Researcher: The binder covers a face of the target built mostly from strands, with loops around it. The target is immunity protein 10 of a polymorphic toxin system.

Target sequence: MSYSLSLRTFVEGSDVPVPLDMDVVRSVLGPYETGDPALTVMEDGWLQFWVRASDGSEAEIFADGSSVLVERPQSGTGVFGIIAELAARLRAVVIDPNNGVFLCDEETYAQLPVAMREDSVSVEMTGEALTAALLGPRSP

Starting minibinder, 84 residues: SPELEIYKAMLANMQNRYAELYAAVEKDGKEEEKRKKYLKQAEDLLQEAEDVLNEAEEKGISLAHRILNLFFDIFILIYIIKAL

This is the structural model for those sequences.
């Protein structure tokens, strides 16, 4: 069964996600790419990255200019560290529907739609914090 | 394929959640025009997800990133509608 996360960025006063800085997406993910860089741009215009962190943990990451989709992130603080850096640089919330939680830092929290804030958890954007929040015991 | 069956089950679950939300909005009547605009967007995304699923099955190709992204869009809309 696949496990997926989404990264979306909002601005205060709007409930519609805003476009992402795609230069940031490329600069954060590029150093960890293990796939063929010539295949980064898919036929439908999405970017795709097969990312491997220094601890060997991997994820497949897609982006389309307004969202980042993380598929099957392996259980390792390395790949969650890359996801955390990306979210911090994008000012993005990490959306985890399986755990019913939105993860972000305090600055990003202030920008979320009110509806999302009730199920949001403010964490430091580090691999350790994301790993603990996403793979640890669930809070009621 | 087993992956396609998972996405079909996710789509059916989202369709049920949409139907429940639609009925609640009809009964409540509050902010009806704005809520129905967002409900229309959710309905269109559900239809697009079904179309992408059918395309993936027909062509025997993976369109998982498109399907999953549509589910995240719908997930967000459901949260926004509930807050209005």

How do they meet?

Modeller: The binder's third helix lies across the strands, touching hydrophobic target residues such as Leu69, Ile95 and Phe102, and the charged Arg8. All structures and changes in binding here are computed, and no measurement confirms them.

Researcher: What happens with alanine in place of Tyr38 and serine in place of Asn69?

Modeller: The pair is predicted to be neutral. The binder loses hydrogen bonds from Tyr38 to target Asp15 and from Asn69 to target Arg8 and Ser67, while its Ile80 gains contact with target Pro113. Those bonds seem dispensable here, unless the effects cancel. The parent, meaning the best design so far, stays unchanged.

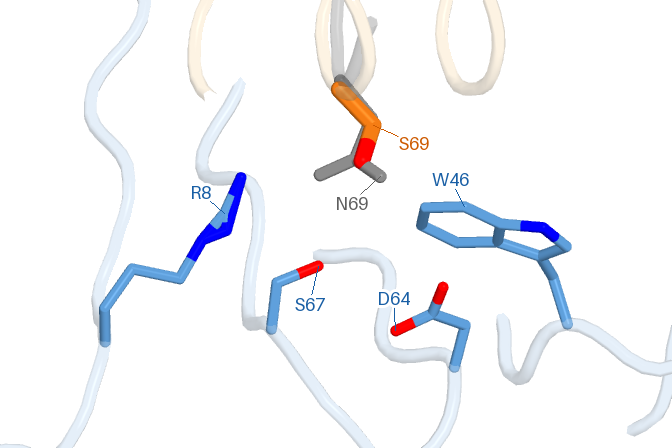
Serine in place of Asn69 near target Arg8, Trp46 and Ser67, with the old side chain gray, the new orange and target residues blue. The close-ups each come from a single predicted structure, whose polar contacts are dashed; some don't hold up in repeat predictions, and the text doesn't count them.

Researcher: And leucine in place of Phe72?

Modeller: Predicted affinity falls sharply. The phenyl ring spans target Ser4, Leu5, Ser6, Leu69, Ile95 and Pro97, whereas leucine keeps only Ser6 and Pro97. Hydrophobicity alone is apparently insufficient to cover this patch.

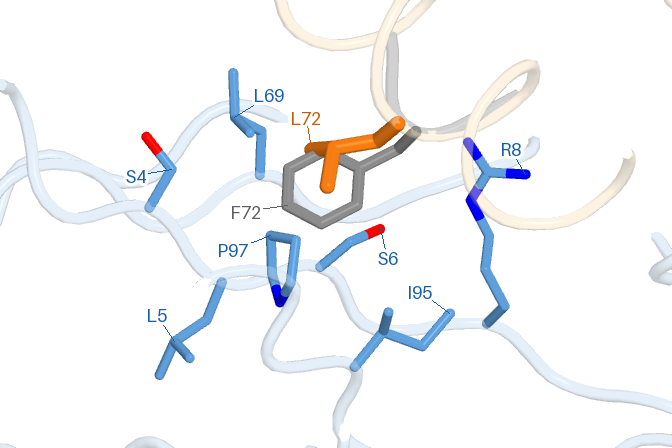
Leucine in place of Phe72, with target Ser6, Leu69, Ile95 and Pro97.

Researcher: What about tyrosine in place of Phe75?

Modeller: Computed binding goes up, and this variant becomes the parent. Either ring rests against target Ile95, Pro97 and Phe102. The added hydroxyl shows no new hydrogen bond to the target, so the contacts leave the gain unexplained.

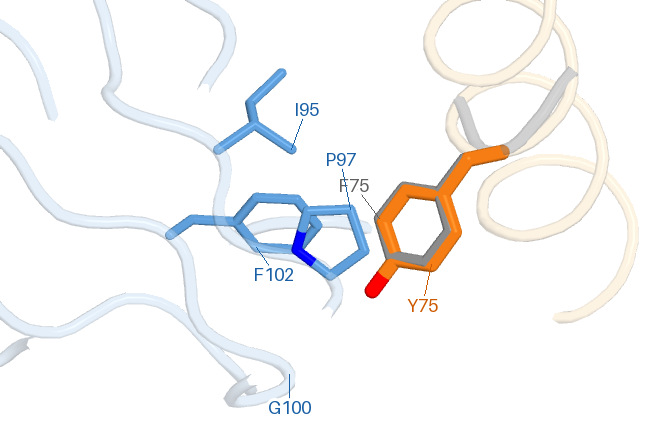
Tyrosine in place of Phe75, with target Ile95, Pro97 and Phe102.

Researcher: Tryptophan in place of Leu68?

Modeller: That variant is a poorer predicted binder. Tryptophan keeps target Leu69 and adds Ser2 and Ser4, but binder Arg66 loses target Trp46, and binder Tyr79 loses target Met116. The bulky ring may shift how the helix sits.

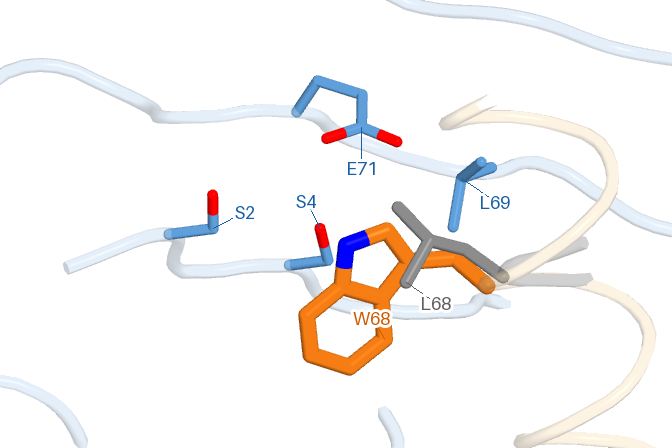
Tryptophan in place of Leu68, with target Ser2, Ser4 and Leu69.

Researcher: How about arginine in place of Tyr79, together with glycine in place of Ala83?

Modeller: The pair is predicted to be beneficial, and both mutations carry forward. Arginine stays against target Phe102, exchanges tyrosine's hydrogen bond to Asp119 for a salt bridge, and bonds to the Gly100 backbone, while giving up Ala115 and Met116. Glycine only grazes target Ala115, where alanine sits snugly. Elsewhere, binder Lys34 pairs with target Asp15, and binder Ile80 meets target Met116. Arginine's charge is a plausible cause, but neither mutation appears alone.

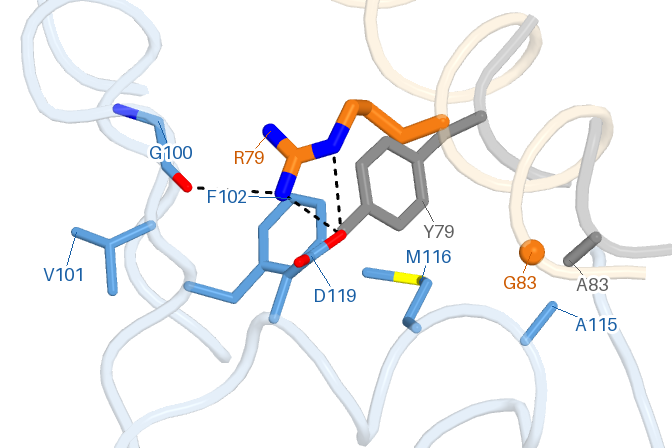
Arginine in place of Tyr79 and glycine in place of Ala83, with target Gly100, Phe102, Ala115 and Asp119.

Researcher: And alanine in place of Phe72, with phenylalanine in place of Tyr75?

Modeller: Computed binding goes down steeply. Alanine hardly reaches the patch that Phe72 fills, while Phe75 still lies against target Ile95 and Pro97. The missing ring at 72 probably dominates, given the leucine result, though this variant also undoes a beneficial mutation.

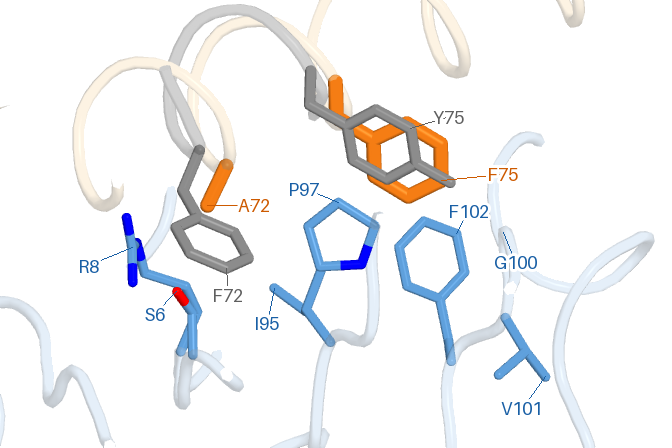
Alanine in place of Phe72 and phenylalanine in place of Tyr75, with target Ser6, Ile95, Pro97 and Phe102.

Researcher: What does leucine in place of Phe72 do in the current parent?

Modeller: It is again predicted to be strongly deleterious. Its contacts shrink to target Ser6 and Pro97 as before, so the mutations further along the helix do not appear to compensate.

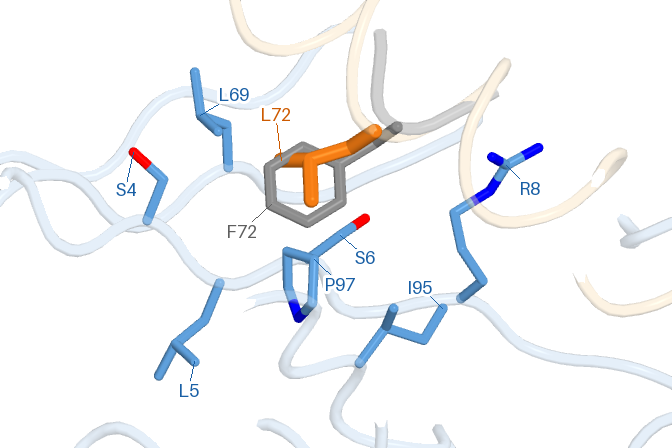
Leucine in place of Phe72, with target Ser4, Ser6, Ile95 and Pro97.

Researcher: Leucine in place of Arg66?

Modeller: Predicted affinity rises, making this the new parent. Arginine only brushes target Asp44 and Trp46, whereas leucine settles against Trp46, whose ring probably suits a nonpolar neighbour. Glu50, Leu53 and Asn54 on the binder's second helix also engage target Met1, while binder Lys34 and Tyr38 release target Asp15.

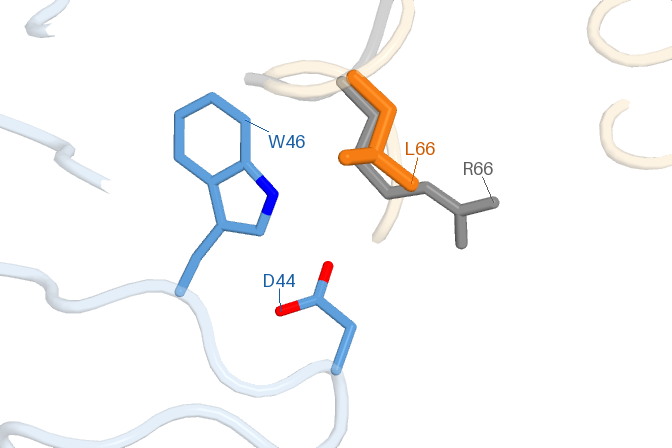
Leucine in place of Arg66, with target Asp44 and Trp46.

Researcher: What comes of glutamine in place of Ile80?

Modeller: A much poorer predicted binder. Isoleucine lightly touches target Ala115 and Met116, and glutamine actually makes firmer contact with Met116, but the second helix loses target Met1. A polar amide may be costly in these nonpolar surroundings.

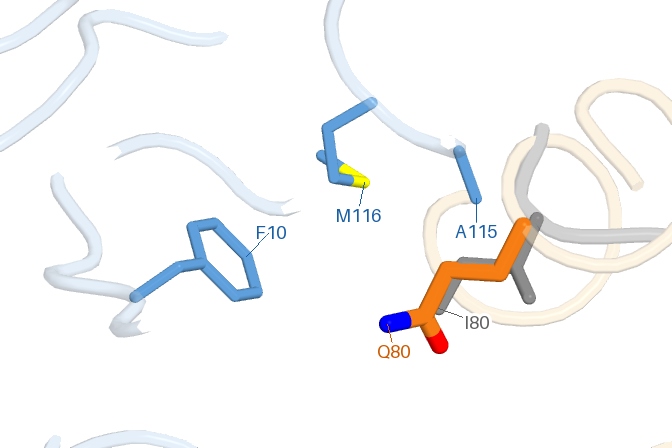
Glutamine in place of Ile80, with target Phe10, Ala115 and Met116.

Researcher: Valine in place of Glu50?

Modeller: Computed binding is about level, so the parent keeps glutamate. Both side chains lie against target Met1, suggesting that this contact needs no charge.

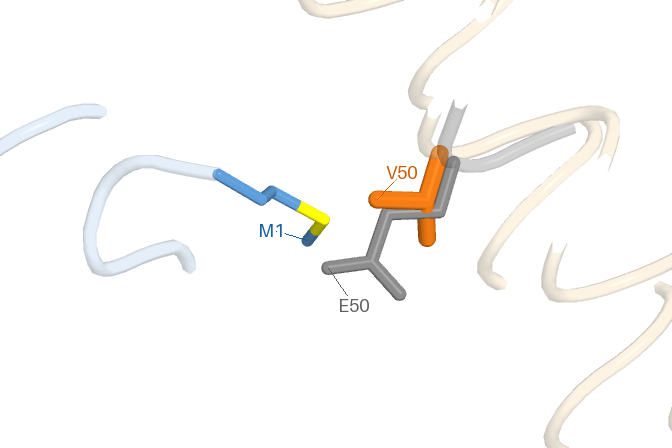
Valine in place of Glu50, with target Met1.

Researcher: And valine in place of Phe72?

Modeller: Predicted affinity falls a long way. Of the ring's target partners, valine retains only Ser6 and Ile95, and the second helix loses target Met1 too. Like leucine and alanine, it seems unable to span the patch.

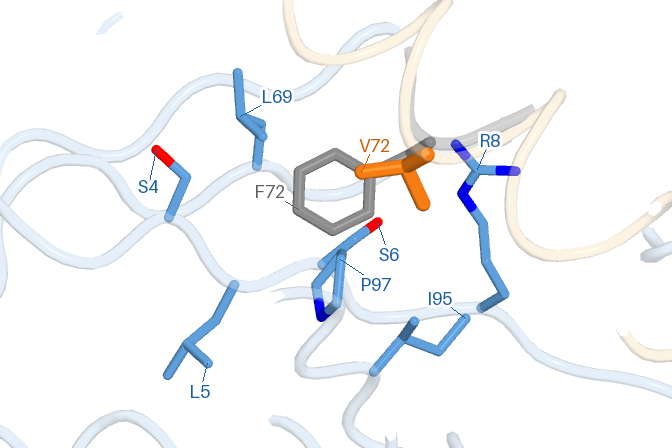
Valine in place of Phe72, with target Ser6, Leu69, Ile95 and Pro97.

Researcher: What about alanine in place of Tyr22, on the first helix?

Modeller: That is predicted to be strongly deleterious. Tyrosine merely skims target Asp15 and Val16, and alanine has no lasting contact, a difference too small to explain the result. The second helix trades target Met1 for Asp15, so the ring may support the binder's fold or orientation.

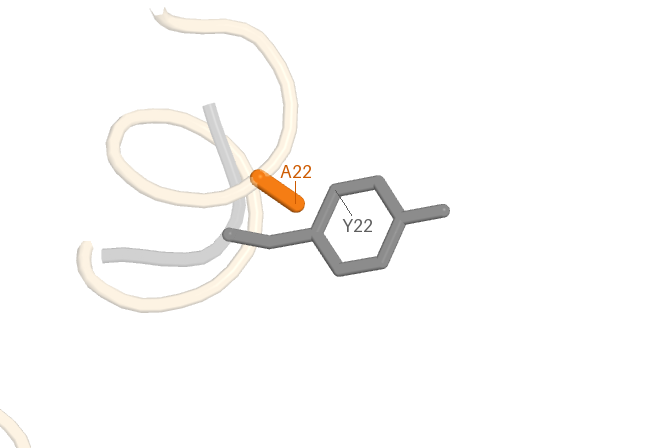
Alanine in place of Tyr22, with the old binder overlaid on the new pose and no target residue near enough to draw.

Researcher: Glutamine in place of Leu68?

Modeller: Computed binding goes down. In this parent, leucine contacts target Ser4, Leu69 and Glu71. Glutamine keeps Leu69 and hydrogen bonds to Ser4, which apparently does not repay the lost packing. Together with the tryptophan result, this suggests a site for a medium-sized nonpolar residue.

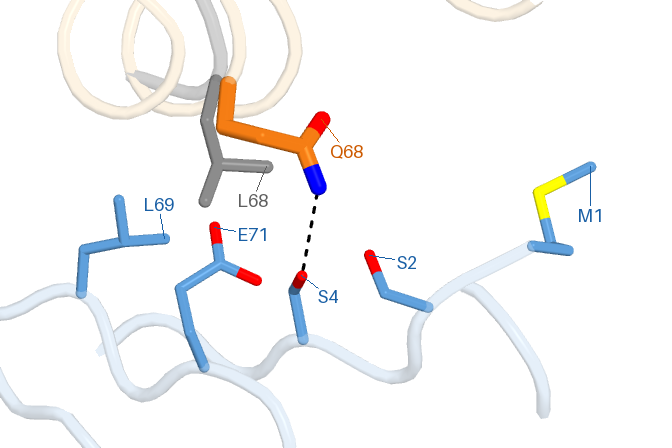
Glutamine in place of Leu68, with target Ser4, Leu69 and Glu71.

Researcher: Glutamate in place of Arg79?

Modeller: Predicted affinity falls. Contact with target Phe102 survives, but the salt bridge to target Asp119 gives way to two neighbouring negative charges, which probably repel.

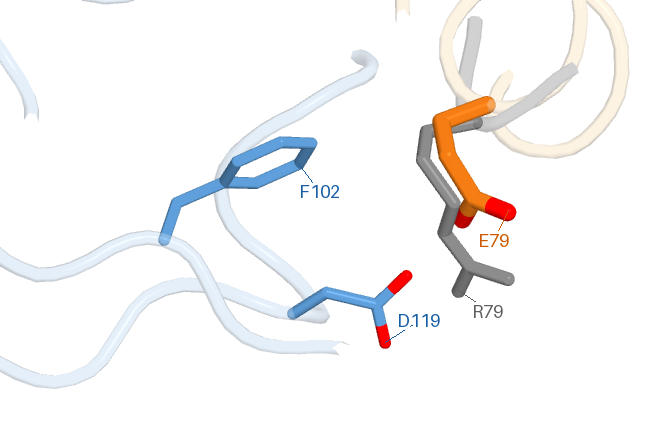
Glutamate in place of Arg79, with target Phe102 and Asp119.

Researcher: How does aspartate in place of Phe71 fare?

Modeller: It makes a far poorer predicted binder. The ring lies against target Met1 and Pro97, whereas aspartate holds no stable contact, and the second helix also lets go of Met1. A short, charged group seems ill suited to those nonpolar partners.

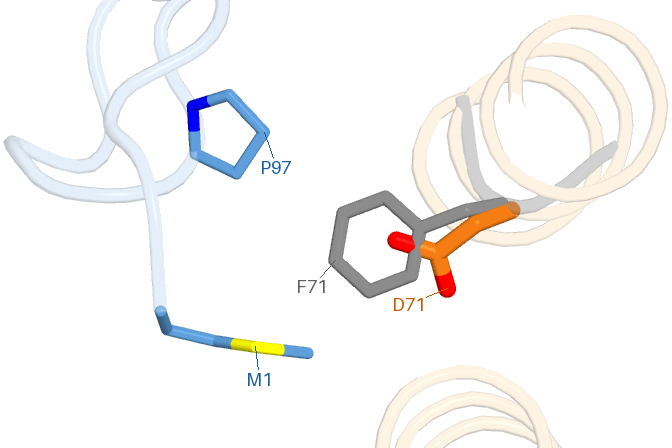
Aspartate in place of Phe71, with target Met1 and Pro97.

Researcher: Phenylalanine in place of Tyr22?

Modeller: This mutation is predicted to be neutral, and the parent stands. Phenylalanine rests against target Asp15, which tyrosine only grazes. Set beside the alanine variant, it suggests that the ring matters and the hydroxyl is optional.

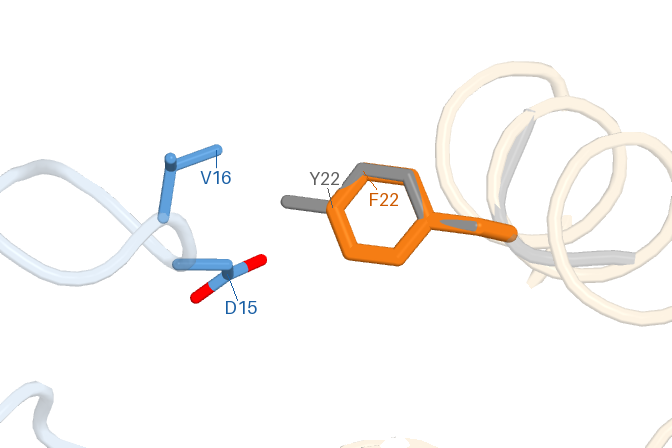
Phenylalanine in place of Tyr22, with target Asp15 and Val16.

Researcher: And arginine in place of Tyr22, with glutamate in place of the binder's Asp44?

Modeller: Computed binding goes down. Arginine loses tyrosine's light touch on the target, neither acid at binder position 44 makes lasting contact, and the second helix again trades target Met1 for Asp15. Losing the ring would fit the other variants at 22, but the two mutations cannot be separated.

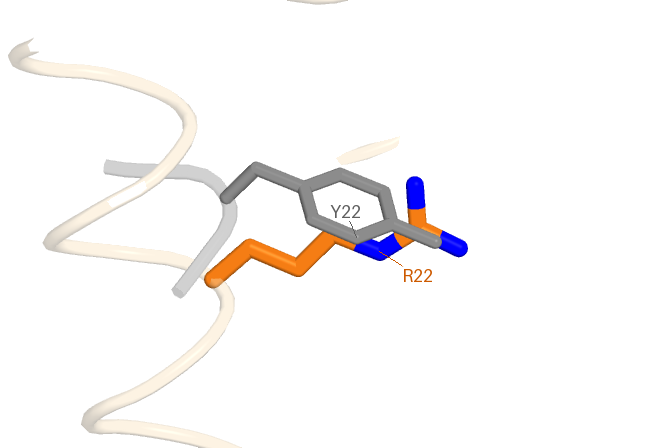
Arginine in place of Tyr22, with the old binder overlaid on the new pose and no target residue within drawing range.

Researcher: Which design comes out best overall?

Modeller: The one with leucine in place of Arg66, tyrosine in place of Phe75, arginine in place of Tyr79 and glycine in place of Ala83. It is a far better predicted binder than the start, and its interface is modelled with confidence.

Final sequence: SPELEIYKAMLANMQNRYAELYAAVEKDGKEEEKRKKYLKQAEDLLQEAEDVLNEAEEKGISLAHLILNLFFDIYILIRIIKGL

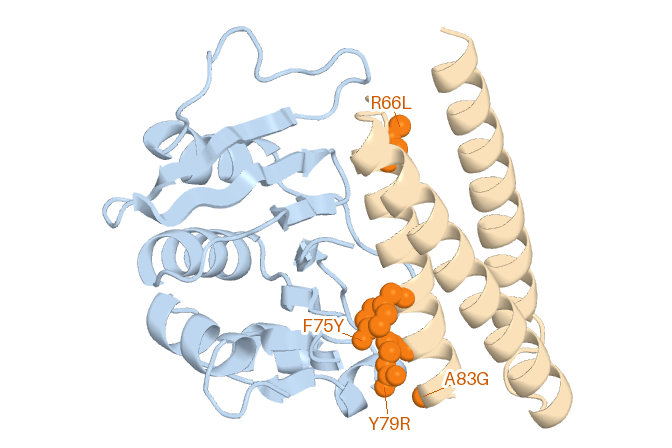
The final complex, with the target pale blue, the binder pale orange and side chains that differ from the start as orange spheres.

Researcher: So what does this target want from a binder?

Modeller: The predictions favor a helix with an aromatic centre: Phe72 spanning the target's strands, Phe71 against target Met1 and Pro97, and Tyr75 over target Ile95, Pro97 and Phe102. Around it they favor leucine at 66 for target Trp46, leucine at 68 for target Leu69, and isoleucine over glutamine at 80. Arginine at 79, which arrives with Gly83, complements target Asp119. An aromatic ring at 22 is preferred despite its slight contact.

Binder His65 hydrogen bonds to target Asp44 and binder Asp73 pairs with target Arg8, but no variant tests either. Valine at 50 is tolerated, as are alanine at 38 and serine at 69 together. The predictions argue against smaller aliphatic residues at 72, aspartate at 71, glutamate at 79, tryptophan or glutamine at 68, and removing the ring at 22.